# Changing a nanobody against a type 1 glutamine amidotransferase

The target is a type 1 glutamine amidotransferase from Desulfobulbaceae.

Target sequence: MPVSFLVIQHADWETPGKLLVQTTQQAGIRLEIAHIYRQSIPDPMAFDALLLLGGPPNVHEEKRYPFLREEKQLLRAWLAMNRPCLGFCLGHQLLADSLGAAVGANSQPSVGFTQGHLTHAGREHPIFSGISSPLSLFKWHAQAVQTPLPRDLVMLATSGQCVVEAFSVVDRPHIIGLQCDNHAAHPDDVRSWLSHDSNWIDSLPDSGQLFSDLPRQAKLHYEAIQTDFTRIMNNFVNLVKKRRE

Starting nanobody, numbered sequentially along the chain: QVQLQESGGGLVQAGGSLRLSCAASGNTSILDSSGWYRQAPGKERELVASILSSGTTLYADSVKGRFTISRDNAKNTVYLQMNSLKPEDTAVYYCAAEDKNEPSTILRGFDPFDYWGQGTQVTVSS

Here is the predicted structure of the unmutated complex.
Amino acid sequence: MPVSFLVIQHADWETPGKLLVQTTQQAGIRLEIAHIYRQSIPDPMAFDALLLLGGPPNVHEEKRYPFLREEKQLLRAWLAMNRPCLGFCLGHQLLADSLGAAVGANSQPSVGFTQGHLTHAGREHPIFSGISSPLSLFKWHAQAVQTPLPRDLVMLATSGQCVVEAFSVVDRPHIIGLQCDNHAAHPDDVRSWLSHDSNWIDSLPDSGQLFSDLPRQAKLHYEAIQTDFTRIMNNFVNLVKKRRE
Amino acid sequence: QVQLQESGGGLVQAGGSLRLSCAASGNTSILDSSGWYRQAPGKERELVASILSSGTTLYADSVKGRFTISRDNAKNTVYLQMNSLKPEDTAVYYCAAEDKNEPSTILRGFDPFDYWGQGTQVTVSS
């Protein structure tokens, strides 16, 4: 049976990025996208792994975004049953929150391309097998997972703009959070995000520079990010297959 | 304040069936998702079945296809139908439920539930 992923999408314009679609297609993975802001979640037992995308909500905004309530119920049950999960951006924060970590404002918004650095635990973790440190990260967030992490969580990566760039669960390497949005670092995705989220970007101190620089930076960083992200996704697929046995 | 009471445990031969019930009493309007945990001697407690507020169900791999969780909202009761029982299913079974009004951002050992029953023993003989 082919490996299948349930992908949780939180807004119309924050779709699975071209890199996520390409790498999972190349690995023979069946993706099903749940648009939870307008539809009920499909039967999660039909899937081998849960992927959580980013989105506009902050983690604790259940009143504004009622779909977060059921998403958190699903995530807590999913994690309690020790099932594979990979979260990006908001998804990384939802995952961390469900595992007892604090989530709050980052010291400053992090938008654009920056370098991430693997910790010792990150260099040893299967998700980063074959990945060199530093690595390029595509960032698009104002909230972050806060330190100290609960004892069961281990930090895998950090950067100058965000302390917790990646984490996993001790003895459960198939549960991973990534603050970055490398799945959507394709230049077409970056242009789409600039267009759809222009009001927020325009509110930032460096907005003029961001609009002019991000499309160019996306082209500059794409080949390296594509190589690394393809490896990361293949590593995740291997973790899912190992858990399936 | 909510109280959960399990019933339906007992001794059964391998291949047999049991149906556990979890009756909720008190301020049950605050209850949200529910689940069944089990704990065998010397083992950690594990979530074997969960039912979300939407009615969506989840199962541990060890019981998938054999156990079915369901809910009767009129009776404030959650059920666990256990078929094709194996000696490995021998454990104390606990029902648990989440409080929809509590802002829960911290899981204790990945345990999302606020209310717990006393447990009911299930013993499967070979």

None of these binders has been made or tested, so every structure and binding effect here is a computed prediction.

1. The first variant changes the binder's aspartate 32 to threonine, glutamate 98 to histidine and threonine 105 to leucine. It is predicted to bind the target far worse. In the parent sequence, Asp32 in CDR1 forms a salt bridge with the target's Arg69 and a hydrogen bond with its Gln73, while Glu98 in CDR3 pairs with the target's Arg76. Thr32 only grazes Gln73, and His98 offers Arg76 a hydrogen bond without the negative charge. Leu105, like the threonine before it, makes only glancing contact. Taking acidic partners away from the arginines is the likely cost, and the starting sequence remains the parent.

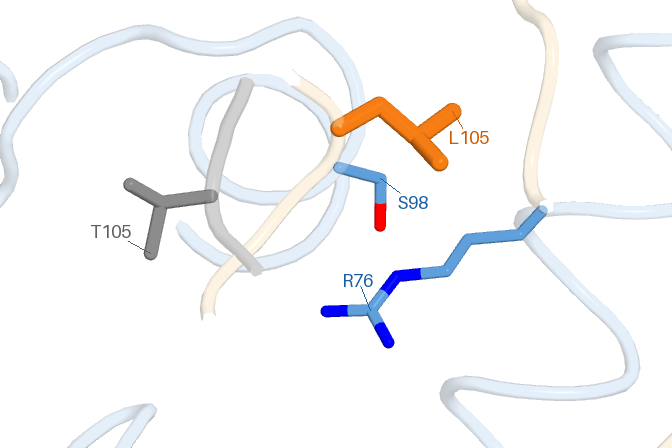
Threonine 105 to leucine near the target's Arg76 and Ser98, with the old binder laid onto the new pose, the old side chain gray, the new one orange and target residues blue. Each close-up shows one of several predicted models, with close polar atoms joined by dashes; the description keeps to bonds found in a majority of the models.

2. Next, the binder's leucine 58 goes to tyrosine, leucine 107 to serine and phenylalanine 110 to glutamate. What this does to predicted binding is weaken it severely. The variant has no reliable modelled placement, so only the old contacts can guide us. Leu58 in CDR2 nestles among the target's Pro44, Met45, Leu74, Ala77, Trp78 and Met81. In CDR3, Leu107 lies against the target's Ser98, and Phe110 against its Ala80, Leu99, Val169 and Arg172. Tyrosine may be too bulky for the first site, while serine and glutamate give up nonpolar surface at the others. The parent sequence stays.

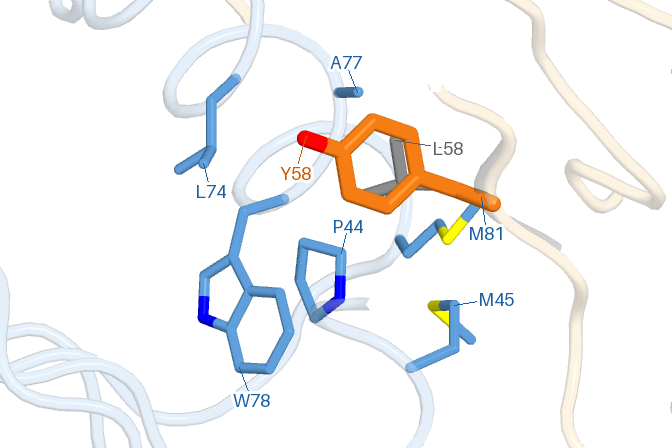
Leucine 58 to tyrosine, with the target's Pro44, Met45, Leu74, Ala77, Trp78 and Met81.

3. This variant makes three changes in CDR3: threonine 105 to valine, phenylalanine 110 to leucine and proline 112 to tyrosine. Due to these changes, the modelled interaction is reinforced. Pro112 reaches only the target's Arg76, whereas Tyr112 lies along Arg76, Ala77 and Ala80, a stretch of helix whose small alanines leave room for a ring. Leu110 covers less than the phenylalanine but keeps Ala80, and Val105 settles against the target's Gly100. The binder's unchanged Ile106 also gains contact with the target's Leu79 and Leu99, plus a backbone-to-backbone hydrogen bond with its Ser98. The loop seems better seated as a whole, though no single change can take the credit. This becomes the parent sequence.

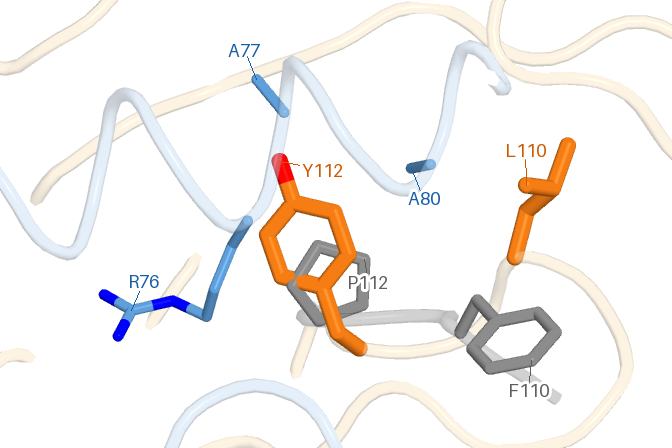
Phenylalanine 110 to leucine and proline 112 to tyrosine beside the target's Arg76, Ala77 and Ala80, with the old binder laid onto the new pose.

4. Also in CDR3, isoleucine 106 goes to leucine, arginine 108 to glycine and glycine 109 to aspartate. Introducing these changes is expected to leave binding about where it is. Leu106 trades the target's Arg76 for Ala80, keeping Leu79, Leu99 and the backbone bond to Ser98. Gly108 gives up the arginine's salt bridge and backbone hydrogen bond to the target's Asp152, and Asp109 finds no lasting partner. That salt bridge may be worth little, unless the other changes offset its loss. The parent sequence is kept.

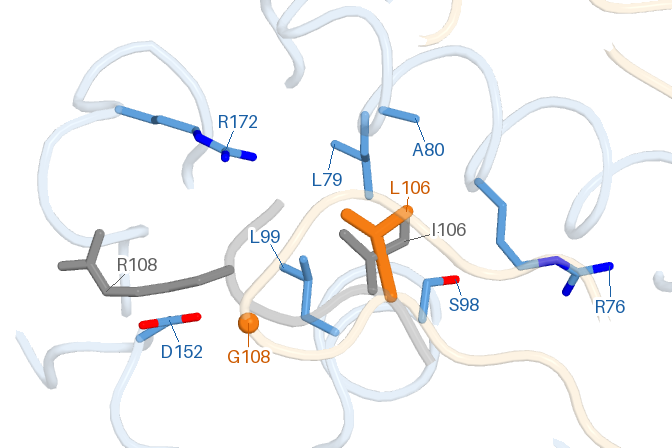
Isoleucine 106 to leucine and arginine 108 to glycine, with target residues including Leu79, Ser98, Leu99 and Asp152.

5. Now the binder's isoleucine 106 goes to valine and arginine 108 to proline. All told, this variant is predicted to bind the target more strongly. Val106 holds on to the target's Arg76 and Leu79 and the backbone bond to its Ser98, while contact with the target's Leu99 passes to the binder's Val105. Pro108 rests against the target's Asp152 without the arginine's polar bonds. The contacts alone do not explain the gain, but proline restricts the backbone and may help hold the loop in its bound shape. Both changes carry forward into the new parent sequence.

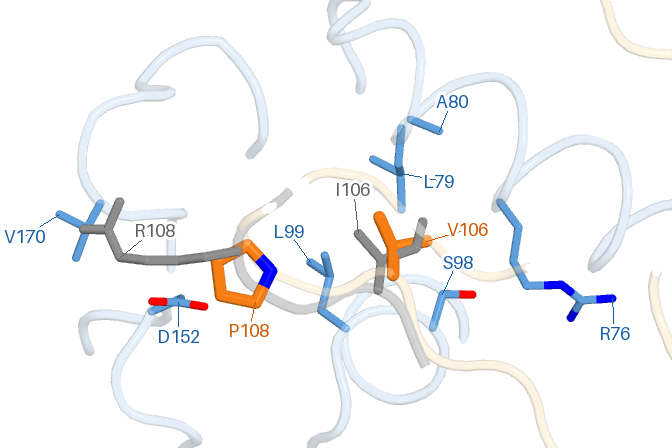
Isoleucine 106 to valine and arginine 108 to proline, with target residues including Arg76, Leu79, Ser98, Leu99 and Asp152.

6. The next changes to the binder are leucine 52 to threonine, leucine 110 to phenylalanine and tyrosine 112 to glycine. With them, the complex is predicted to form far less readily. Gly112 has no side chain to cover the target's Arg76, Ala77 and Ala80. Phe110, which is well engaged in the starting design, makes no stable contact in this loop. In CDR2, Thr52 gains a hydrogen bond to the target's Glu70 but loses the leucine's contact with its Leu74, as does the binder's Leu58. The new polar bond probably cannot repay so much lost packing. The parent sequence stands.

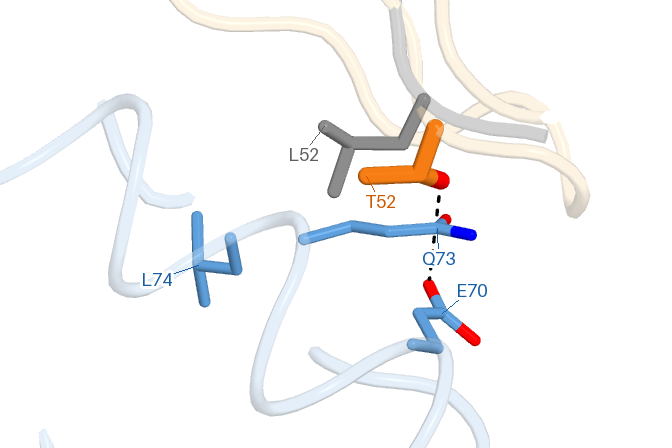
Leucine 52 to threonine beside the target's Glu70, Gln73 and Leu74.

7. Here the binder's aspartate 32 goes to serine, leucine 58 to glutamine and tyrosine 59 to valine. The variant probably binds worse, going by the prediction. Ser32 loses the salt bridge to the target's Arg69 and the hydrogen bond to its Gln73. Gln58 keeps most of the leucine's neighbors and adds hydrogen bonds to the target's Arg83 and Leu74 backbone, but it puts a polar amide in a greasy patch. Val59 still touches the target's Met45. The binder's Asp61 also loses its salt bridges to the target's Arg83 and Arg243, so several losses could contribute. None of the changes is kept.

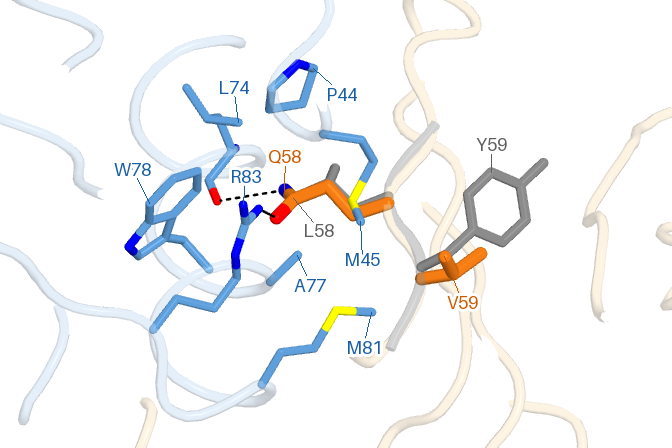
Leucine 58 to glutamine and tyrosine 59 to valine, with target residues including Met45, Leu74, Trp78, Met81 and Arg83.

8. This variant takes the binder's leucine 52 to lysine, serine 53 to valine and tyrosine 112 to aspartate. The predicted effect is to weaken binding sharply, and no trustworthy bound arrangement emerges. In the parent sequence, Leu52 leans on the target's Gln73 and Leu74, Ser53 bonds to Gln73 through both backbone and side chain, and Tyr112 covers the helix around the target's Ala77. Two charges now replace packing residues, and valine has no hydroxyl to offer. Any of these could be responsible, and the parent sequence stays.

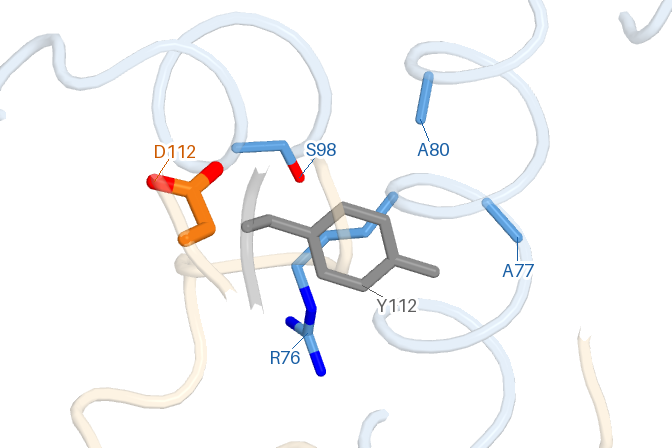
Tyrosine 112 to aspartate near the target's Arg76, Ala77, Ala80 and Ser98, with the variant laid onto the earlier design's pose.

9. The binder's aspartate 32 now goes to asparagine, serine 50 to glycine and tyrosine 112 to phenylalanine. Due to these changes, the modelled interaction is badly undermined. Asn32 keeps the hydrogen bond to the target's Gln73 but, being neutral, cannot form the salt bridge to its Arg69. Phe112 touches the same target residues as the tyrosine, and position 50 is marginal to the interface either way. The lost charge is the most visible suspect, though glycine could also loosen the strand leading into CDR2, and the tyrosine's hydroxyl may matter. The parent sequence is unchanged.

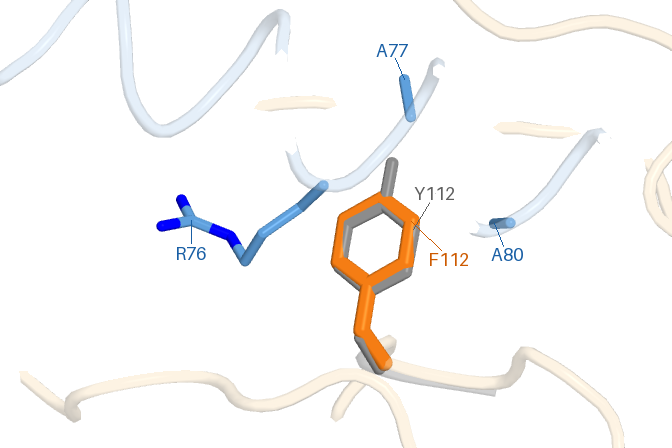
Tyrosine 112 to phenylalanine beside the target's Arg76, Ala77 and Ala80.

10. Next come the binder's leucine 52 to tyrosine, serine 53 to leucine and valine 106 to isoleucine. Introducing them is expected to lower binding greatly, and the variant cannot be placed on the target with confidence. Isoleucine at 106 sits comfortably in an earlier parent, which points suspicion at CDR2. There, two larger side chains may crowd the helix around the target's Gln73, and Leu53 cannot make the serine's side-chain hydrogen bond. The parent sequence is retained.

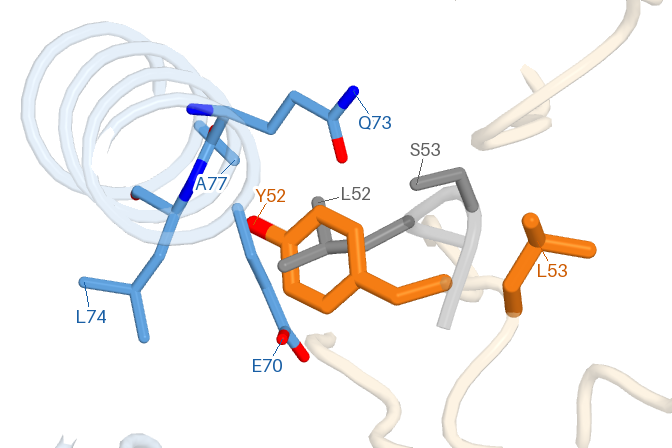
Leucine 52 to tyrosine and serine 53 to leucine, with the target's Glu70, Gln73, Leu74 and Ala77.

11. This time the binder's leucine 52 goes to glutamine, threonine 57 to valine and serine 104 to glutamine. All told, the variant is predicted to bind more weakly. Gln52 stays against the target's Gln73 but loses its Leu74, just as threonine does at this position. Gln104 only brushes the target's Arg76, where the serine fits closely, and position 57 remains peripheral. Looser packing at 52 and 104 is a plausible cause, and the changes are dropped.

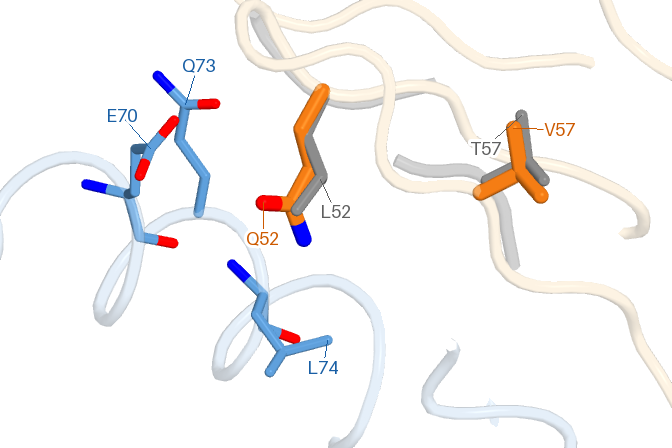
Leucine 52 to glutamine and threonine 57 to valine, with the target's Glu70, Gln73 and Leu74.

12. The following variant changes the binder's threonine 57 to lysine, aspartate 111 to glutamate and aspartate 114 to histidine. With these, the complex is predicted to form more readily. Lys57, like the threonine, only skims the target's Asp43, Pro44 and Met45, and CDR3 positions 111 and 114 make no persistent contact before or after. The visible gain is that the binder's Leu110 now reaches the target's Arg172. A subtle shift in the loop or a longer-range charge effect is possible, but the contacts offer little explanation. All three changes enter the new parent sequence.

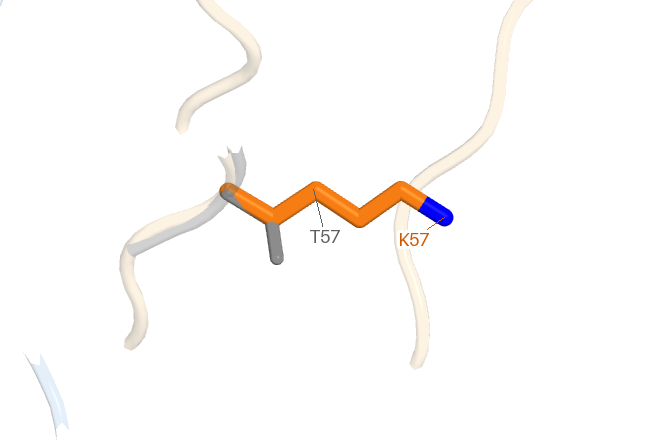
Threonine 57 to lysine, with no target residue close enough to be drawn.

13. Here the binder's serine 54 goes to aspartate and leucine 110 to histidine. This variant is likely to bind far worse, according to the prediction. Ser54 donates a hydrogen bond to the target's Glu70, whereas Asp54 hardly meets it, as one might expect of two negative charges. The binder's Thr56 loses its bond to Glu70 too. His110 lets go of the target's Ala80 and Arg172, both of which the leucine touches. Either site could account for the drop, and the parent sequence stays.

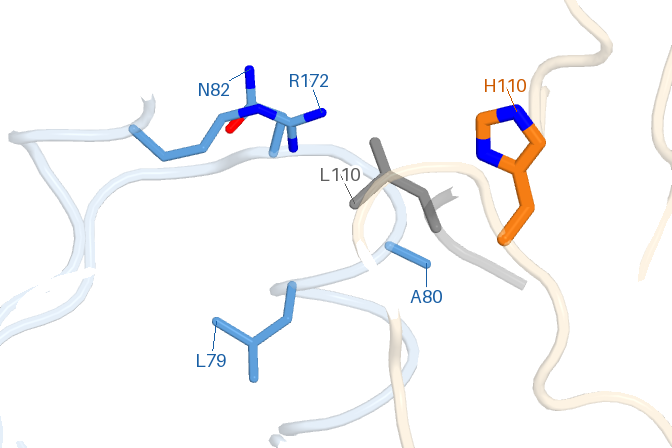
Leucine 110 to histidine, with the target's Leu79, Ala80, Asn82 and Arg172.

14. Next, the binder's serine 50 goes to arginine and valine 105 to proline. What these changes do to computed binding is weaken it greatly. Arg50 reaches the target's Ala77 but brings a positive charge close to its Arg76. Pro105 loses the valine's contacts with the target's Leu99 and Gly100. Further along the loop, the binder's Pro108 leaves the target's Asp152, and Leu110 leaves its Ala80. Charge repulsion and a distorted CDR3 are both reasonable explanations. Neither change is kept.

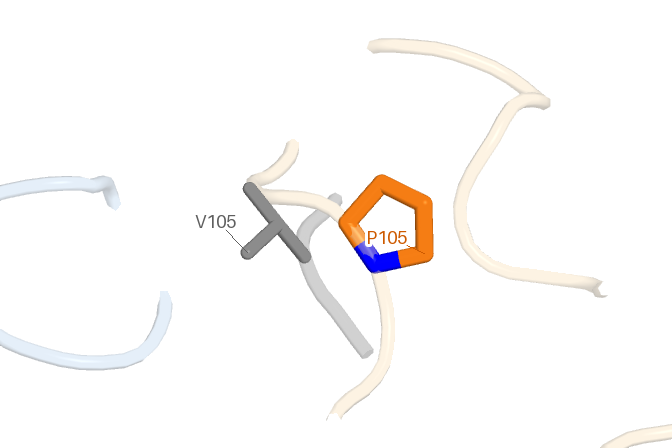
Valine 105 to proline, with the old binder laid onto the new pose and no target residue close enough to be drawn.

15. This variant changes the binder's serine 53 to aspartate, tyrosine 59 to asparagine and tyrosine 112 to tryptophan. Due to these changes, the predicted interaction is undermined. Asp53 keeps the backbone hydrogen bond to the target's Gln73 but loses the side-chain one, and Asn59 only grazes the target's Met45, which the tyrosine rests against. Trp112 covers the same target residues as before, although the binder's Val105 slips off the target's Leu99. The CDR2 losses are the simplest explanation, but the larger ring may contribute. The parent sequence stands.

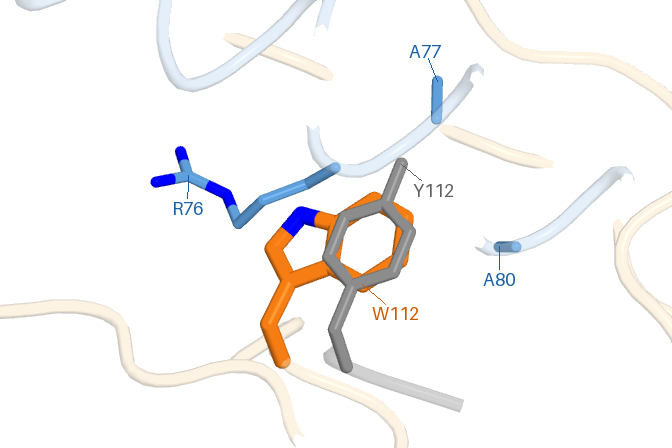
Tyrosine 112 to tryptophan beside the target's Arg76, Ala77 and Ala80.

The best design overall is variant 12, which includes the changes from variants 3 and 5. It differs from the start by Lys57, Val105, Val106, Pro108, Leu110, Glu111, Tyr112 and His114. It is predicted to bind far better than the starting nanobody, and its interface is modelled with confidence.

Final sequence: QVQLQESGGGLVQAGGSLRLSCAASGNTSILDSSGWYRQAPGKERELVASILSSGTKLYADSVKGRFTISRDNAKNTVYLQMNSLKPEDTAVYYCAAEDKNEPSVVLPGLEYFHYWGQGTQVTVSS

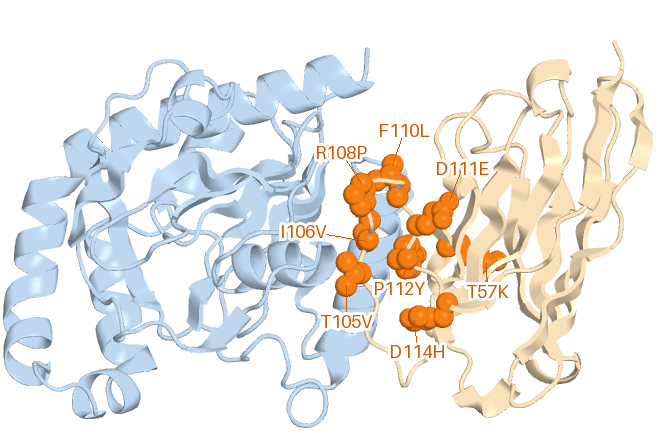
The whole final complex, with the target pale blue, the binder pale orange and the side chains that differ from the start as orange spheres.

So what does this target want? Since changes always come in groups, these preferences are inferences, but the predictions favor a binder that follows the target's helix from Arg69 to Met81 and matches its chemistry along the way. At the polar end, they favor the binder's acidic Asp32 and Glu98 opposite the target's Arg69 and Arg76, and small hydroxyl side chains at binder positions 53, 54 and 56 for the target's Gln73 and Glu70. On the greasier surface around the target's Met45, Leu74 and Trp78, they favor keeping the binder's Leu52, Leu58 and Tyr59.

In CDR3, the predictions favor Tyr112 across the target's Arg76, Ala77 and Ala80, compact nonpolar residues at 105, 106 and 110, and proline at 108, where a salt bridge to the target's Asp152 appears dispensable. They argue against neutralizing the binder's Asp32, placing an acid near the target's Glu70 or an arginine near its Arg76, crowding binder positions 52 and 53, putting proline at 105, and trading nonpolar packing for polar side chains, even when those bring new hydrogen bonds.